# Antibody variants against a dinitrogenase cofactor biosynthesis protein

The target is a bacterial dinitrogenase iron-molybdenum cofactor biosynthesis domain-containing protein.

Target sequence: MKIAVAAVGKDPISEISPRSGRSKFYLIFDDRVNLLEVLSNPFSRGGGGAGFGVAKMLADKKVDIVIGNQKGEHFEEALQARGIEYYQMTGAAKDAVALILGTEKKKEA

Starting antibody Fv, numbered sequentially along each chain: VH: EVQLVQSGAEVKKPGSSVKVSCKASGYTGILDYIHWVRQAPGQGLEWIGYININNGFKKYAQKFQGRVTLTSDKSTSTAYMELSSLRSEDTAVYYCARVRPAYPEEPVWGQGTTVTVSS VL: DIQMTQSPSSLSASVGDRVTITCRASEHIDDELSWYQQKPGKVPKLLIYNADNLAEGVPSRFSGSGSGTDFTLTISSLQPEDVATYYCQHEESRAWTFGQGTRLEIK

Structure prediction before any mutation:
Amino acid sequence: MKIAVAAVGKDPISEISPRSGRSKFYLIFDDRVNLLEVLSNPFSRGGGGAGFGVAKMLADKKVDIVIGNQKGEHFEEALQARGIEYYQMTGAAKDAVALILGTEKKKEA
Amino acid sequence: EVQLVQSGAEVKKPGSSVKVSCKASGYTGILDYIHWVRQAPGQGLEWIGYININNGFKKYAQKFQGRVTLTSDKSTSTAYMELSSLRSEDTAVYYCARVRPAYPEEPVWGQGTTVTVSS
Amino acid sequence: DIQMTQSPSSLSASVGDRVTITCRASEHIDDELSWYQQKPGKVPKLLIYNADNLAEGVPSRFSGSGSGTDFTLTISSLQPEDVATYYCQHEESRAWTFGQGTRLEIK
Repeated sequence: MKIAVAAVGKDPISEISPRSGRSKFYLIFDDRVNLLEVLSNPFSRGGGGAGFGVAKMLADKKVDIVIGNQKGEHFEEALQARGIEYYQMTGAAKDAVALILGTEKKKEA
Repeated sequence: EVQLVQSGAEVKKPGSSVKVSCKASGYTGILDYIHWVRQAPGQGLEWIGYININNGFKKYAQKFQGRVTLTSDKSTSTAYMELSSLRSEDTAVYYCARVRPAYPEEPVWGQGTTVTVSS
Repeated sequence: DIQMTQSPSSLSASVGDRVTITCRASEHIDDELSWYQQKPGKVPKLLIYNADNLAEGVPSRFSGSGSGTDFTLTISSLQPEDVATYYCQHEESRAWTFGQGTRLEIK
């Protein structure tokens, strides 16, 4: 499972972007909360249709879930059309991923 | 502690519909996926689709697109599978199954619901 | 659409035999493959996940191997209670695909 977070920066502790379809970055995590990839958003300053471009880009990366801070019906609809769930959350990207998974990291003795 | 309890056996006529329920207990999570799988007598396992019980997000196997409807009731933690325009080849045991994304080694299966379609 | 093809469709073996069941994916699926056991009248039970990880409580005579397109389930020494149908299963974007199954019987 791959979870992308619309983020204001490249760091796992970066804040979730208030512009989910036009964020500067998408941080892709696995279901163990490991950062797999950081994508720069080529649509961040584009005109209309940015949400559709992002949805295609993330679908091509096999993303299952997108986390953003904005309630965005058009972006959410574009994601849903490609089988991607959307969640509205705030805070640091890594913390939101851990919360949505409901995971506690397995500690080594 | 996590259990899936399904509704009882159904006997249906061709052309009718059936709605099978799957009540989840002992679990509270944001990502709560209930899969539906059927098995005709003497046949293999066949995936029907899944639903996220909390937000209603769903996906169907192409074979069932147009005849199956998956729904959920978040307040009762119950998933439903409705299959319409029933035929004799829809006679099967229908299972629900839950796998948490972070714990793929711990699947939970419902007991199965026998649906018999006969004239 | 990814298809999972199991071989053989059915198998008879004696207690103590080494049994091998194969599963081939129509596309490269890395290690995203599980094996299920279903005994007559019972619900499916997970044996192996991620191609080679033994599920909790599964006897050590069961093992899985492979990656890419070709996968194998092995029973090192067949026991009477291993009479079942075995299914491989792949998951992609939460969509499941099962193999056709391999029915295992004791001679």

Every structure and effect described here comes from comparing computer predictions, and none is measured.

## Light CDR1 and the heavy-chain loops

Problem: How do heavy G29Y, V99Y and P107V, with light E32Y, affect the starting design?

Solution: The modelled interface improves, and this candidate becomes the parent, the design to beat. Light Tyr32 hydrogen-bonds to target Asp31, where glutamate made no stable contact. The antibody shifts, and light Asp31 and Asn50 engage target Arg32. Heavy Tyr29 only grazes the target, while Tyr99 and Val107 make no lasting contact. Removing an acid near an acid plausibly helps, though no substitution is isolated.

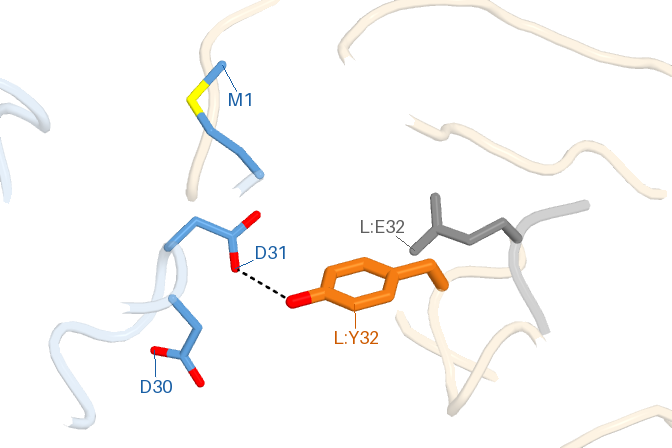
Light E32Y near target Asp30 and Asp31, with the old side chain gray, the new one orange and target residues blue. These views use one predicted model apiece and draw its polar contacts as dashes; the discussion ignores those that don't recur across predictions.

Problem: What follows from heavy N55M and F57I in CDR2?

Solution: The candidate ranks far worse and cannot be placed reliably. In the parent, heavy Asn55 hydrogen-bonds to target Glu85 and Tyr87, and heavy Phe57 covers target Gly83, Ile84 and Glu85. Methionine cannot reproduce the amide's bonds, a likely cost.

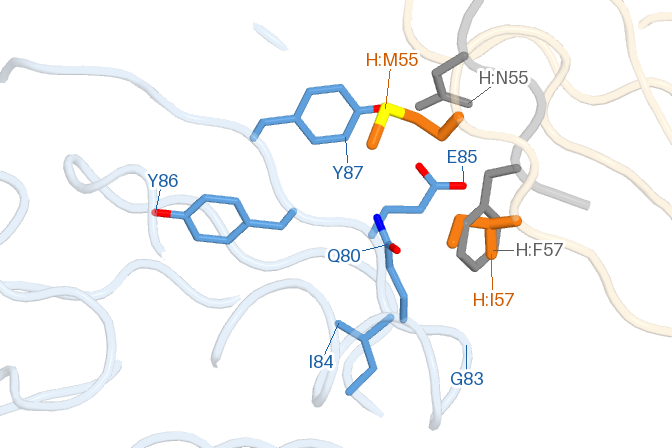
Heavy N55M and F57I beside target Gly83, Ile84, Glu85 and Tyr87.

Problem: How does heavy L31I with light Y32D compare?

Solution: It underperforms in silico. Heavy Ile31 keeps leucine's contacts with target Ile65 and Ile100 but trades Tyr87 for Met1. Light Asp32 loses the bond to target Asp31, and the neighbouring links to target Arg32 vanish, suggesting that an acid suits this spot poorly.

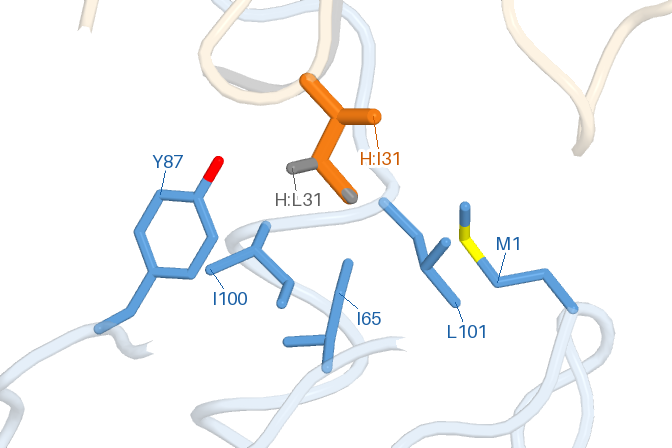
Heavy L31I among target Met1, Ile65, Tyr87 and Ile100.

Problem: What do heavy Y103K and light Y32E do together?

Solution: They are predicted to be harmful. Heavy Tyr103 lies against target Gly102 and Thr103 and bonds to their backbone, whereas the flexible lysine finds no stable partner. Light Glu32 gives up target Asp31, and the Arg32 links disappear again. Either loss could explain the result.

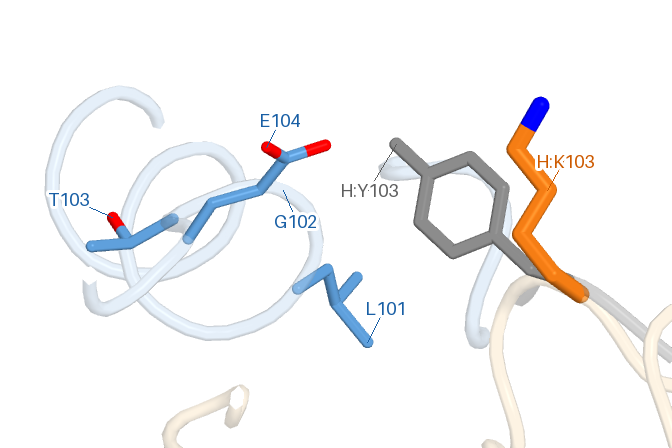
Heavy Y103K near target Gly102 and Thr103.

## Heavy CDR1 and CDR2

Problem: What happens with heavy Y29E, L31R and A102F plus light R94N?

Solution: The candidate ranks far worse, with no trustworthy placement. Heavy Arg31 puts a charge where leucine nestles against target Ile65, Tyr87 and Ile100, and light Asn94 cannot replace arginine's salt bridge to target Glu85. Both look costly, although the new acid at heavy 29 and the bulk at heavy 102 may contribute.

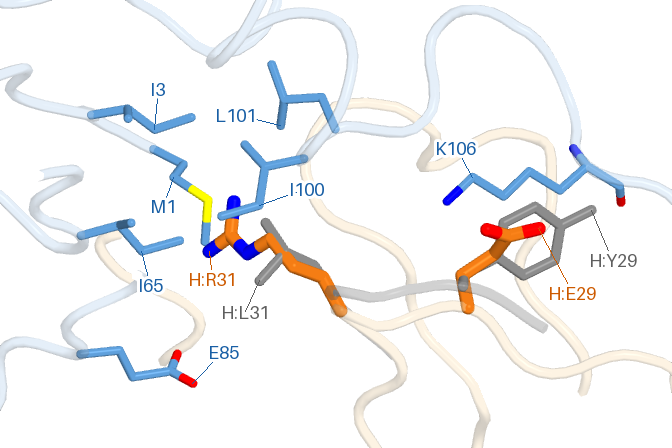
Heavy L31R and Y29E laid onto the parent's pose, near target Ile65, Ile100 and Lys106.

Problem: How does the parent respond to heavy G26F and F57T?

Solution: The pair is predicted to be harmless but no gain, so the parent stays. Heavy Phe26 loses glycine's faint touch on target Glu108. Heavy Thr57 still meets target Glu85 but releases Gly83 and Ile84, so the aromatic ring appears dispensable.

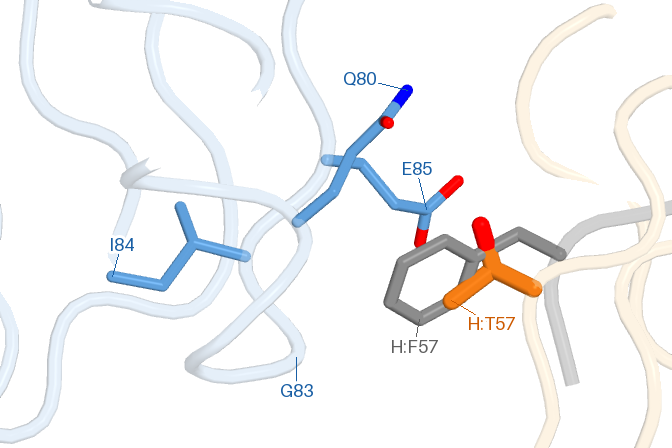
Heavy F57T beside target Gly83, Ile84 and Glu85.

Problem: Where do heavy Y29D, N55L, F57R and P101V leave the design?

Solution: It ranks far worse, and its position on the target is uncertain. Heavy Leu55, like methionine earlier, lacks the amide that bonds to target Glu85 and Tyr87. That is a plausible cause, but the new charges at heavy 29 and 57 and the replacement of proline beside target Met1 cannot be separated from it.

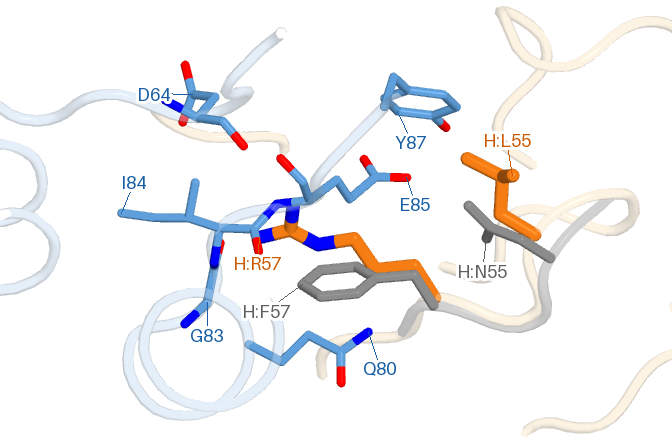
Heavy F57R and N55L laid onto the parent's pose, near target Gly83, Glu85 and Tyr87.

Problem: What is the effect of heavy Y29H with N52Q?

Solution: The modelled interface deteriorates. Heavy His29 makes more contact than tyrosine, resting on target Leu101 and Gly102 and bonding to the latter's backbone. However, heavy Gln52 keeps only the bond to target Tyr87, losing Glu85. The longer amide may fit poorly enough to outweigh that gain.

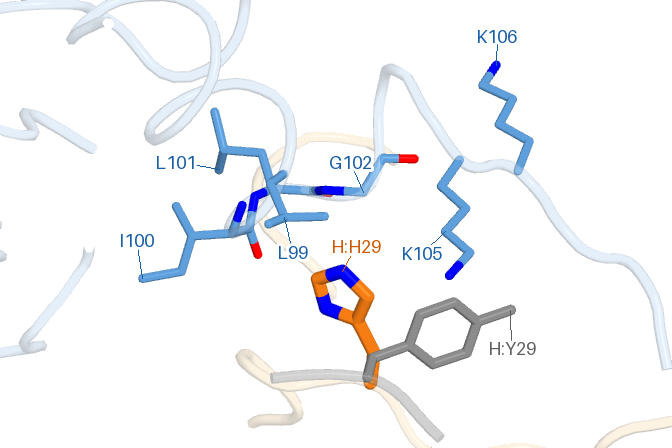
Heavy Y29H near target Leu101, Gly102, Lys105 and Lys106.

## Heavy CDR3 and its neighbours

Problem: How do heavy P101N and light S93T fare?

Solution: The ranking is essentially unchanged, and neither is kept. Heavy Asn101 retains proline's contact with target Met1 and adds target Asp31. Light Thr93 only skims target Asp64, to which serine hydrogen-bonds. The gains and losses may cancel.

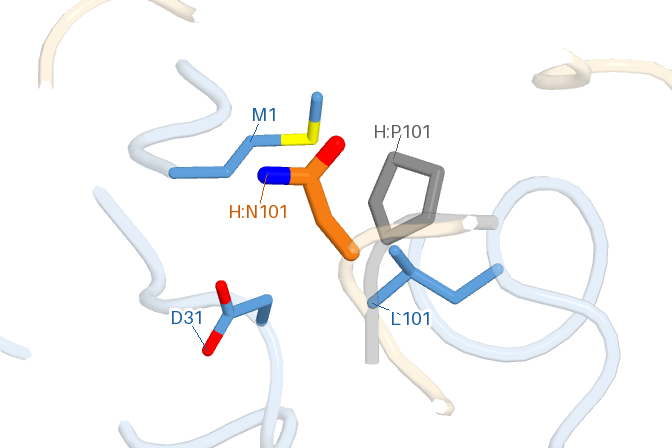
Heavy P101N near target Met1, Asp31 and Leu101.

Problem: What comes of heavy T28I and Y103H?

Solution: The candidate outperforms in silico and becomes the parent. Heavy His103 stays against target Thr103 and bonds to the backbone of Leu101 instead of Gly102 and Thr103. Heavy Ile28 drops threonine's marginal contacts with target Lys106 and Lys107. The smaller polar ring may suit this backbone better, but the contacts do not settle which substitution helps.

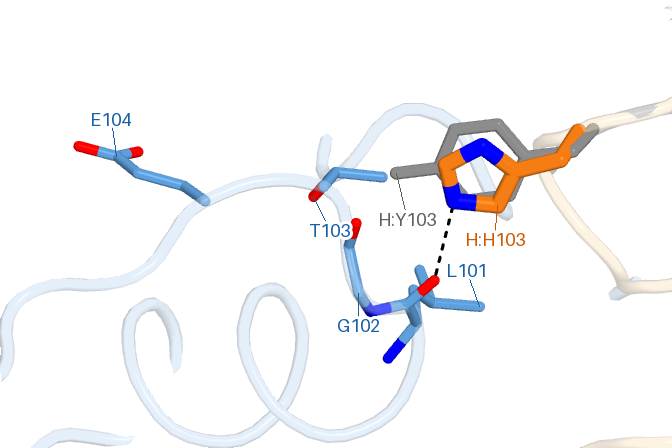
Heavy Y103H beside target Leu101, Gly102 and Thr103.

Problem: How does the new parent take heavy P101A and light Y32E?

Solution: They are predicted to destabilize the complex greatly. Heavy Ala101 still touches target Met1. Light Glu32, however, replaces tyrosine's hydrogen bond and packing with a negative charge close to target Asp31, and light Asp31 loses its salt bridge to target Arg32. Repulsion is the likeliest explanation.

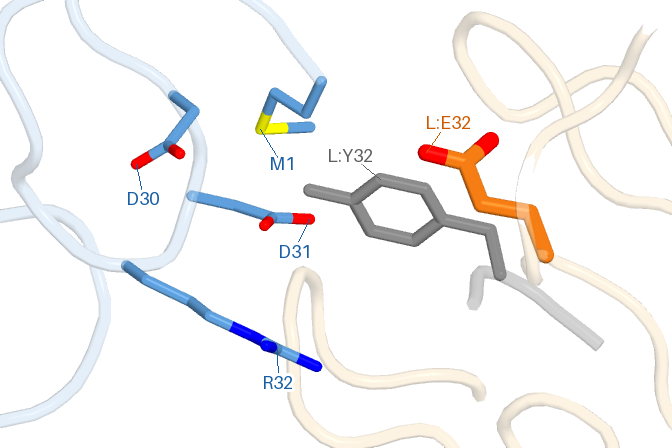
Light Y32E near target Asp30, Asp31 and Arg32.

## Around target Asp64, Glu85 and Tyr87

Problem: What results from heavy N52G with light R94S?

Solution: The candidate ranks far worse and has no dependable pose. Glycine removes heavy Asn52's bonds to target Glu85 and Tyr87. Serine is too short and lacks the charge to replace light Arg94, which lies against target Met1 and forms salt bridges with Asp64 and Glu85. Glu85 probably suffers from both sides.

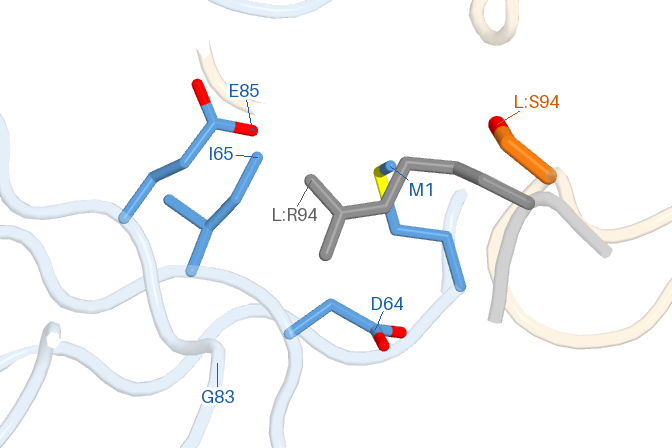
Light R94S laid onto the parent's pose, near target Met1, Asp64 and Glu85.

Problem: How do heavy I30F and light S93D compare with the parent?

Solution: They are predicted to be very harmful. Light Asp93 turns a hydrogen bond to target Asp64 into a meeting of like charges. Heavy Phe30 keeps target Ile100 and adds Leu99, but exchanges isoleucine's packing against Tyr87 for a backbone bond. Since threonine at light 93 is tolerated, charge seems a likelier problem there than the missing bond.

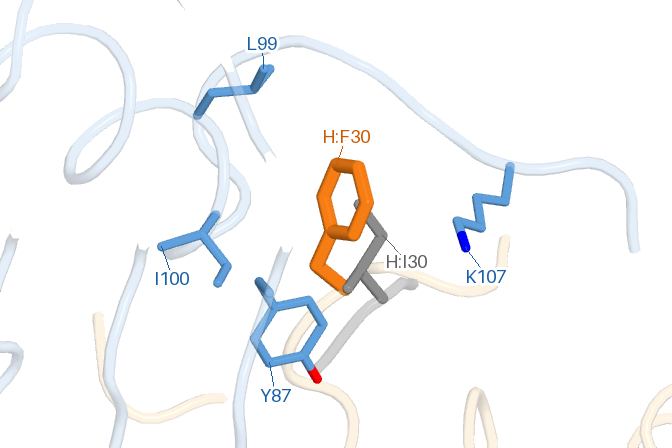
Heavy I30F among target Tyr87, Leu99 and Ile100.

Problem: What do heavy Y33R and N55M change?

Solution: The modelled interface deteriorates sharply. Heavy Arg33 forms a salt bridge with target Glu85 in place of tyrosine's hydrogen bond and packing. Yet heavy Met55 merely leans on target Tyr87, the antibody shifts, and heavy Asn52 loses Glu85 too. The new ion pair apparently cannot compensate for the disrupted network.

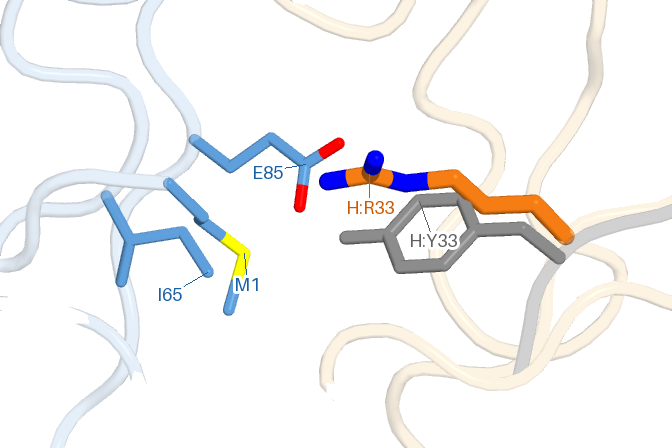
Heavy Y33R near target Met1, Ile65 and Glu85.

## The light-chain loops and target Met1

Problem: What is the outcome of light E91Y and A95S in CDR3?

Solution: The pair is predicted to be helpful and is carried forward. Neither position holds a stable target contact before or after. Nearby, light Glu92 exchanges its salt bridge to target Lys62 for a backbone-to-backbone bond with Met1. The benefit may be indirect, through loop shape or reduced negative charge.

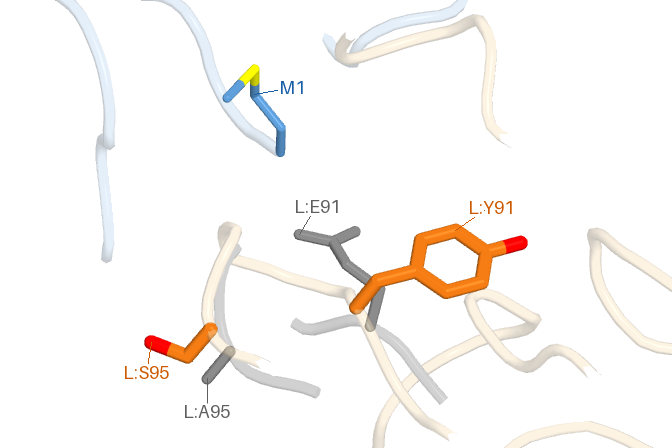
Light E91Y and A95S with target Met1.

Problem: How does heavy Y29F with light Y32M perform?

Solution: It underperforms by a wide margin in silico. Neither ring at heavy 29 holds on to the target. Light Met32 only brushes target Met1 and Asp31, the antibody shifts, and light Glu92 loses its bond to Met1. Methionine is neutral, so light Tyr32 probably contributes through its ring and hydroxyl as well as by avoiding repulsion.

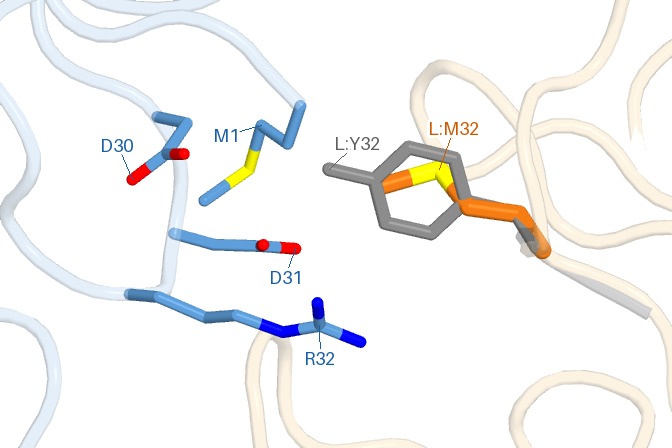
Light Y32M near target Met1, Asp31 and Arg32.

## The whole interface

The best design carries heavy T28I, G29Y, V99Y, Y103H and P107V with light E32Y, E91Y and A95S. It ranks far better than the start, and its interface is predicted with confidence.

Final sequence: VH: EVQLVQSGAEVKKPGSSVKVSCKASGYIYILDYIHWVRQAPGQGLEWIGYININNGFKKYAQKFQGRVTLTSDKSTSTAYMELSSLRSEDTAVYYCARYRPAHPEEVVWGQGTTVTVSS VL: DIQMTQSPSSLSASVGDRVTITCRASEHIDDYLSWYQQKPGKVPKLLIYNADNLAEGVPSRFSGSGSGTDFTLTISSLQPEDVATYYCQHYESRSWTFGQGTRLEIK

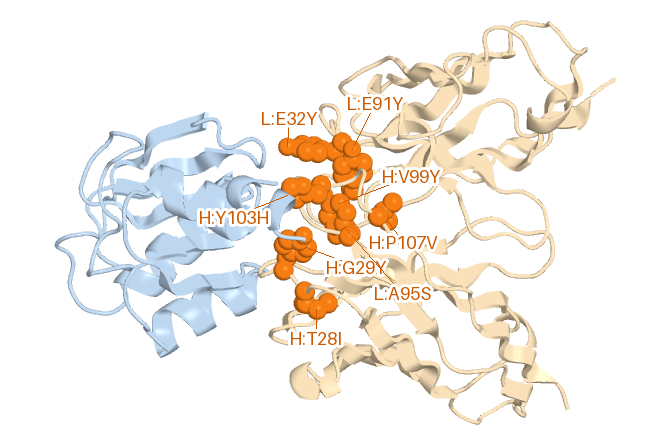
The final complex, with the target pale blue, the antibody pale orange and side chains that differ from the start as orange spheres.

Every candidate combines substitutions, so preferences at single positions are inferences. The predictions favor a polar network around target Glu85 and Tyr87: short amides at heavy 52 and 55, tyrosine at heavy 33, and arginine at light 94, which also reaches target Asp64. Beside it, they favor aliphatic heavy Ile30 and Leu31 against the patch formed by target Ile65, Tyr87 and Ile100.

At target Asp31, the preferred partner is light Tyr32, with light Asp31 pairing with target Arg32. A small hydroxyl side chain at light 93 suits target Asp64, and a polar ring at heavy 103, such as histidine, suits the backbone around target Leu101. Heavy 57 and 101 appear to allow some variation.

The predictions argue against acids at light 32 or 93, hydrophobic replacements for heavy Asn55, and removing the long, positive side chain at light 94.